User: I have a nanobody designed against a bacterial aromatic-ring-hydroxylating dioxygenase. How does it sit?

Target: MTQHDSWLQLSRRALLGRPDASGASRRAIEDLIIAYAWLIDTGDFAGVGALLGAGIVTGGGPPMTGAAAIEQFYRDTLILYEDGTPKTRHIVSNILVDVDDEAGTAIARSSFTALQAVSGLSLQPIAAGRYDDRFERRDGKWCFVERRMHTELVGDLTHHLQPAVLRRISWPG

Starting nanobody: EVQLVESGGGVVQPGGSLRLSCVASRIPSLNEDSAWYRQTPGNQRDWLATIQVPIFAQYADSVKGRFTVSRDNAKNTVYLQMNSLRPEDTALYYCRDEDYEYWGQGTLVTVSS

Predicted structure:
């Protein structure tokens, strides 16, 4: 079974009523998933780099790793407004987590919806999709080791992405 | 089992164009991330372009404006349109299914006079 198949099976496993093996580990992993949304929406891109930097991040381009590289990617990609934030709200939902406490490994799948409101753009969704995540316990603590970002629905990104980035993206045709 | 088959490679003069195709069995292209890479002897595979559902495409700086990735759901096929080809584009070109992490066999593109 491929890693992709393992993520696809998460909802099936929930349907079958499989007992939860670890509440504490599940909570820690959920906090890591939720932390990303808070860090992005507050413009804390150094925090995003620290959160994801020990692993591999993909989202439609070459894989990224390392806290500094990931931080720089966000600083080059997203618009920060006068308050130091992108003026977004990432809502993370539909979180499924499967933990193997003995192995110290876990996988998760979640949905995201990014909302934005700025001058010239009334409050609206600008993107939605999913995160496919993998975790390991290292030195007693859960860490991201992989995040695959899939943008599935696209609204108006022109107030969120820097102009140079917008010029590189093919819009839905 | 997933199988990816690239085609469309060949010999072309500088400034010319080629369209590469990648056909996948048992995986619909619309619901998956697909990418194109290329490789010269003795080097790592270089990422060129990715297409994500619904249609989010990104490109390496070296090919931006010259290469276009696209898909045809009815044919379960991903394309790479290569224009304004240069001798340095000579390489073995691979498609990759990013969700299942499968590679195709590659198709050779040679750009020479």

Model: Every structure and binding effect here is a computational prediction, with nothing measured. Numbering is sequential along each chain, rather than by an antibody scheme.

CDR2 and nearby framework residues cover the target's Gly59 to Pro62 loop and reach Val154, Leu157 and Arg168 to Ser170. CDR3 lies against the target's His4, Asp5 and Arg148, while Asp33 in CDR1 hydrogen-bonds to its His150.

User: Is the Q58W mutant worth synthesizing for tighter binding?

Model: Probably not; predicted binding looks unchanged. In CDR2, Gln58 hydrogen-bonds to the target's Gly59 backbone and rests on Gly60. Tryptophan gives up that bond but spreads over Gly60, Gly61, Pro62, Phe73 and Val165. The binder's Asp33, Gln52 and Pro54 each lose a contact, perhaps cancelling the gain. Gln58 stays.

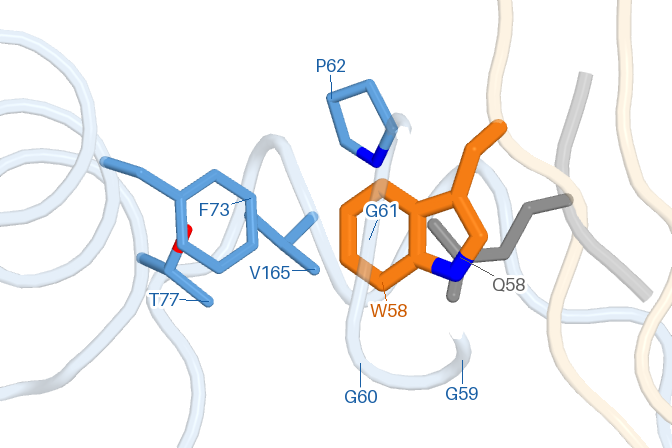
Q58W by the target's Gly60 and Phe73, with the old side chain gray, the new one orange and target residues blue. Here and below, any dashes link polar atoms that lie close in one sampled model; the description keeps to bonds found in a majority of the models.

User: Does Y100W leave binding unchanged?

Model: Yes, essentially, in the prediction. Tyr100 in CDR3 lies against the target's Thr2 and His4 and hydrogen-bonds to Asp5. Tryptophan instead packs against His4, Asp5 and Leu8, apparently an even trade. Tyrosine stays.

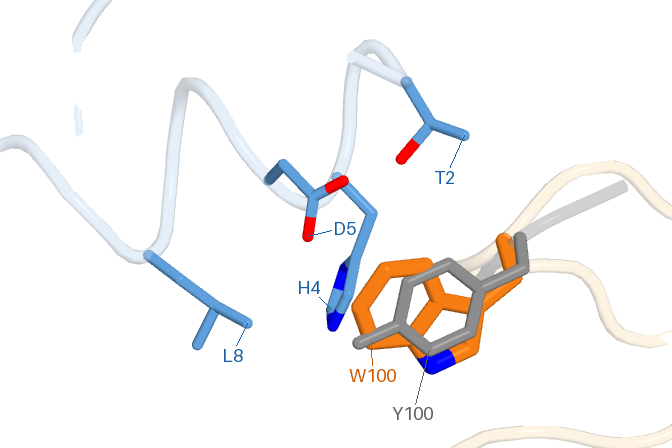
Y100W with the target's Thr2, His4, Asp5 and Leu8.

User: What's the verdict on Y100E/E101Y?

Model: Unfavorable: weaker predicted binding, with no reliable pose. The pair removes both the Tyr100 ring and Glu101's salt bridge to the target's Arg148. Either loss could matter, and neither change is kept.

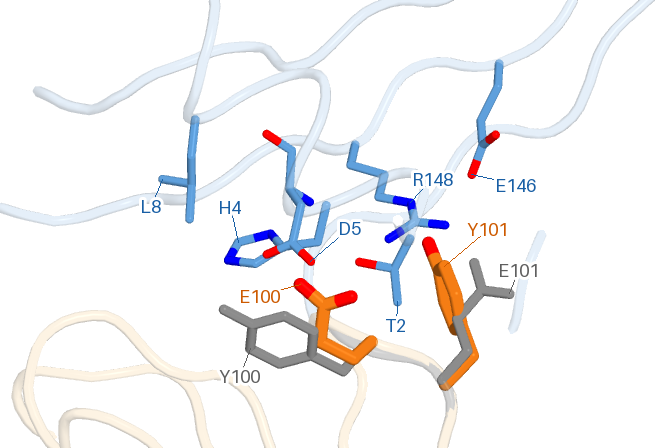
Y100E/E101Y overlaid on the earlier pose, near the target's His4, Asp5 and Arg148.

User: Is D33N beneficial, detrimental or neutral?

Model: Neutral, as modelled. Asp33's hydrogen bond to the target's His150 fades to a glancing contact, and the binder's Gln52 leaves Gly60. Possibly compensating, its Ile55 meets the target's Glu152, and its Glu32 forms a salt bridge with Arg130, though close to the like-charged Glu152. Asp33 stays.

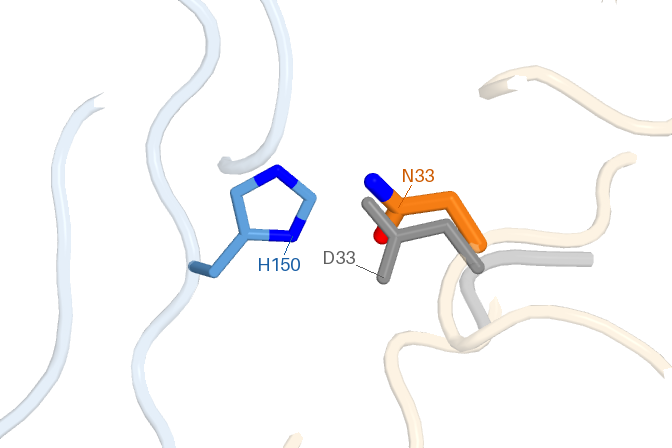
D33N beside the target's His150.

User: How would a mutant differing only by D99W compare?

Model: Its expected affinity is lower. Asp99 in CDR3 rests against the target's His4 and hydrogen-bonds through its backbone to Arg148. The mutant cannot be placed with confidence, so poor fit of the bulky ring is only a guess. Asp99 remains.

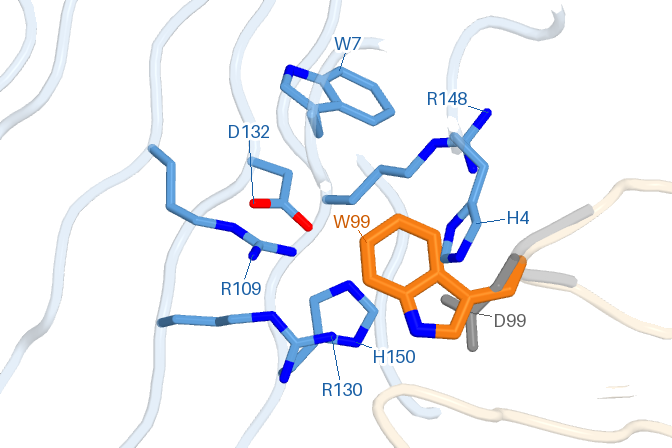
D99W among the target's His4, Arg130, Arg148 and His150.

User: Would D33G/P54R be worth making?

Model: No, it is predicted to bind worse, and its pose is uncertain. It removes Asp33's bond to the target's His150 and the CDR2 proline that sits against Glu152. Both changes could loosen their loops, but their effects cannot be separated. Both are dropped.

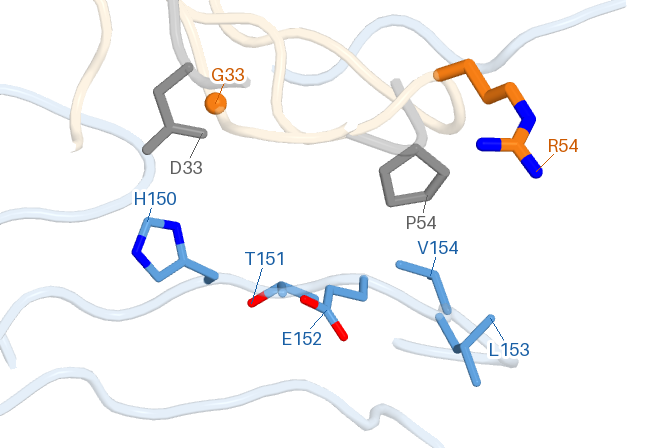
D33G/P54R by the target's His150 to Val154.

User: Does binding stay the same with N31S?

Model: No, predicted binding goes up. Asn31 in CDR1 has no consistent target contact, and serine only grazes the target's His4. The binder's Glu32 pairs with Arg130, near Glu152, while Asp33 loses its bond to His150. Similar shifts accompanied D33N without benefit, so the contacts do not readily explain this gain. The mutant becomes the running best.

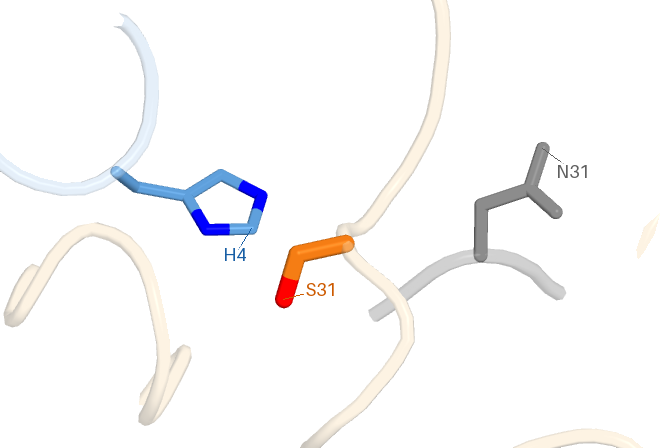
N31S near the target's His4, with the previous binder overlaid on the new pose.

User: And the verdict on I55T/Y59Q?

Model: Indifferent: no real predicted difference. In CDR2, Ile55 packs against the target's Pro172, whereas threonine only brushes it and nearby residues. Gln59 keeps tyrosine's backbone bond to the target's Arg168 and adds a hydrogen bond to Ser170, while the binder's Gln58 gains one to Gly60. New bonds may offset lost packing. Neither change carries forward.

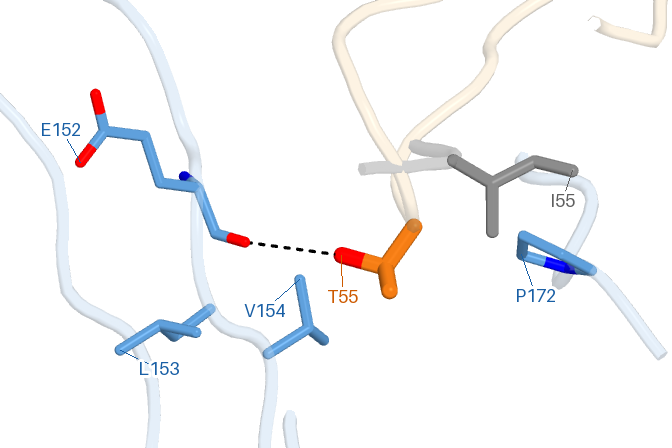
I55T with the target's Glu152, Leu153, Val154 and Pro172.

User: Which label fits Y100F: beneficial, detrimental or neutral?

Model: Detrimental, by prediction. Lacking the hydroxyl, phenylalanine keeps the target's His4 but loses Thr2 and the bond to Asp5, although the binder's Glu101 packs closer to Arg148. Since tryptophan was tolerated, reaching beyond His4 may matter more than that particular bond. Tyr100 stays.

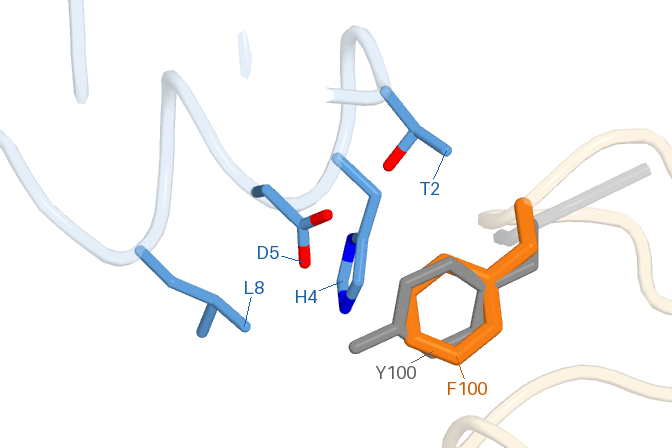
Y100F alongside the target's Thr2, His4 and Asp5.

User: How would Y100R compare with the running best?

Model: Lower in computed affinity. Arginine might seem a partner for the target's Asp5, but it forms no salt bridge and only skims His4. A broad ring seems to suit this surface better than a flexible charged chain, and tyrosine is retained.

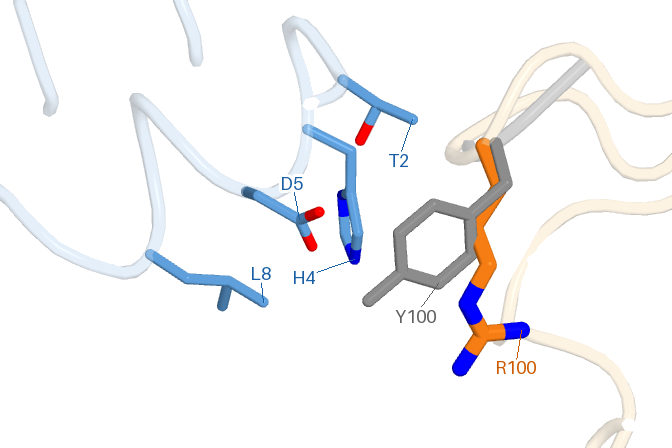
Y100R with the target's His4, Asp5 and Leu8.

User: Is T50H/V53I worth synthesizing?

Model: Yes, likely so; predicted binding improves. In CDR2, Thr50 rests on the target's Gly60, whereas histidine lies against Gly59. Val53 lightly touches the target's Thr151 and Glu152, and isoleucine only Thr151. The framework's Trp47 also gains the target's Pro63. A flat ring may suit the exposed glycine backbone, but neither change can be credited alone. Both join N31S in the running best.

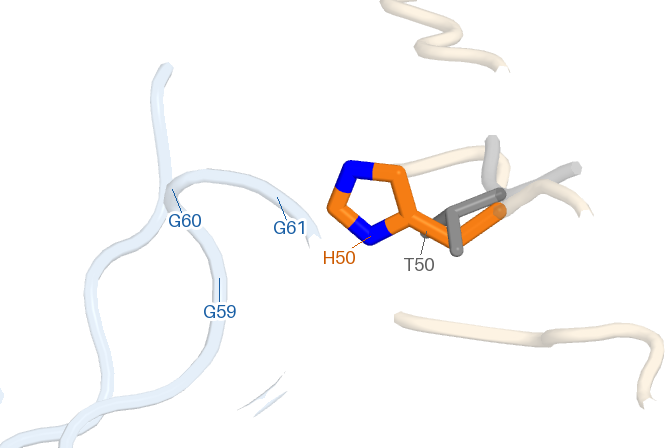
T50H beside the target's Gly59, Gly60 and Gly61.

User: Does E32D/Q58E leave binding where it is?

Model: No, modelled binding goes down. Asp32 keeps the salt bridge to the target's Arg130 and avoids Glu152. Glu58 still packs against the target's Ile169, while its hydrogen bond moves from the Gly59 backbone to Gly61. No loss is obvious; a charge at 58 may be costly in a largely nonpolar spot, but either change could be responsible. Neither is kept.

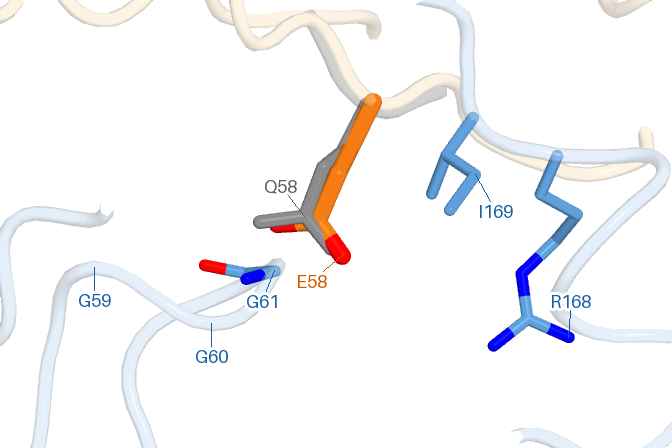
Q58E near the target's Gly59, Gly61 and Ile169.

User: What's the verdict on E101W?

Model: Unfavorable, with weaker binding expected. Glu101 in CDR3 forms a salt bridge with the target's Arg148, despite the nearby Glu146. Tryptophan packs against both but cannot pair charges, which suggests the bridge outweighs the repulsion. Glu101 stays.

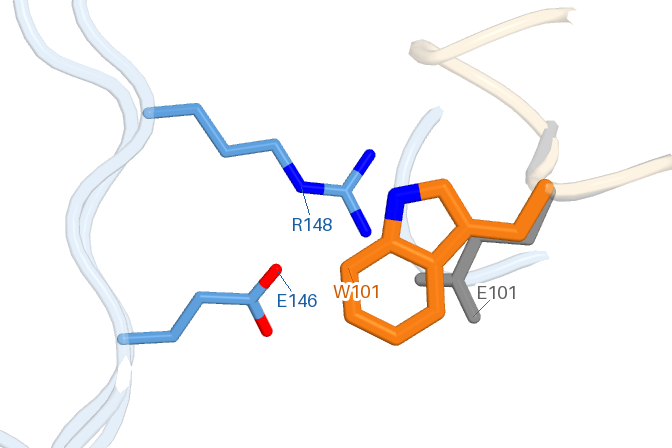
E101W with the target's Glu146 and Arg148.

User: How would you label Q58W on the current running best?

Model: Beneficial, in the prediction. Tryptophan trades glutamine's bond to the target's Gly59 for packing on Gly60, Gly61, Phe73 and Val165, and keeps Ile169. The binder's His50 gains Gly61, though its Asp61 loses the salt bridge to Arg168. This change was neutral earlier, so the intervening changes may help the ring settle into this nonpolar patch. It joins the running best.

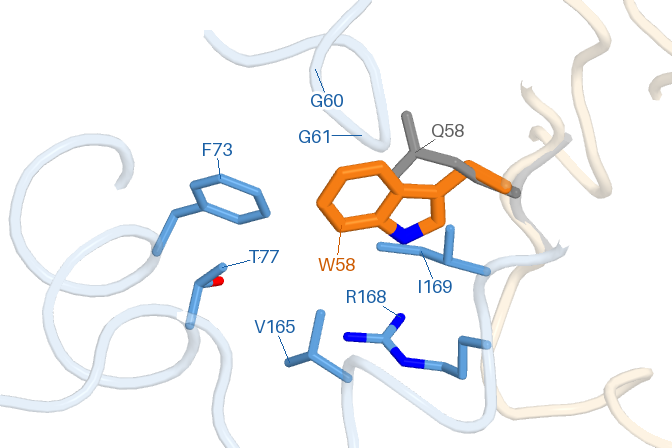
Q58W among the target's Gly60, Gly61, Phe73, Val165 and Ile169.

User: How would a D33F/H50T mutant compare?

Model: Its predicted affinity is far lower, and no dependable pose emerges. Asp33 only grazes the target's Gly59 and His150, but phenylalanine might crowd that space. Restoring Thr50 also removes the ring lying on the target's Gly59 and Gly61. The blame cannot be divided, and both are dropped.

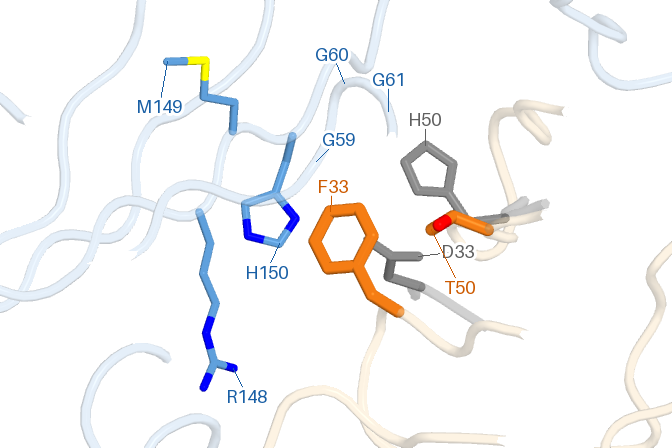
D33F/H50T near the target's Gly59 to Gly61 and His150.

User: Which design is best overall?

Model: N31S/T50H/V53I/Q58W. It is predicted to bind far better than the start, with moderate confidence in the modelled interface.

Final nanobody: EVQLVESGGGVVQPGGSLRLSCVASRIPSLSEDSAWYRQTPGNQRDWLAHIQIPIFAWYADSVKGRFTVSRDNAKNTVYLQMNSLRPEDTALYYCRDEDYEYWGQGTLVTVSS

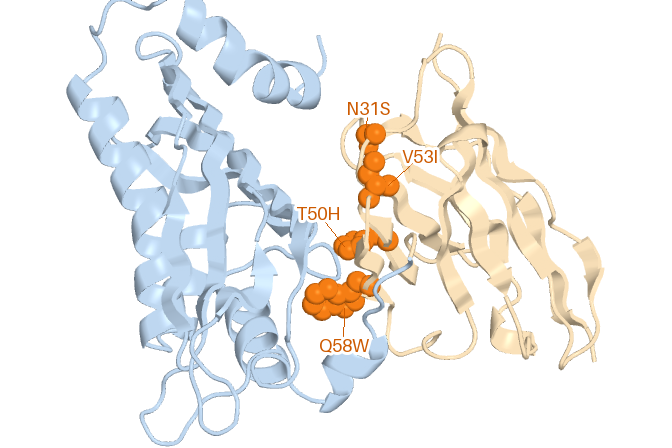
The final complex, with the target pale blue, the binder pale orange and the changed side chains as orange spheres.

User: What does this target want from a binder?

Model: The predictions favor flat rings over its Gly59 to Pro63 loop: the binder's Trp47, His50 and Trp58, the last also reaching the target's Phe73, Val165 and Ile169. Trp58 helps only with Ser31, His50 and Ile53 already present, among the backgrounds tried.

The binder's Gln52, Ala57 and Tyr59 hydrogen-bond to the target's backbone, while Ile55 and Phe56 cover its Val154, though these roles rest mainly on modelled contacts. Acidic side chains at 32 and 101 pair with the target's Arg130 and Arg148. Against its His4, the predictions favor keeping Asp99, with tyrosine or tryptophan at 100.

They argue against tryptophan at 99 or 101, phenylalanine or arginine at 100, and the pairs Y100E/E101Y, D33G/P54R, E32D/Q58E and especially D33F/H50T.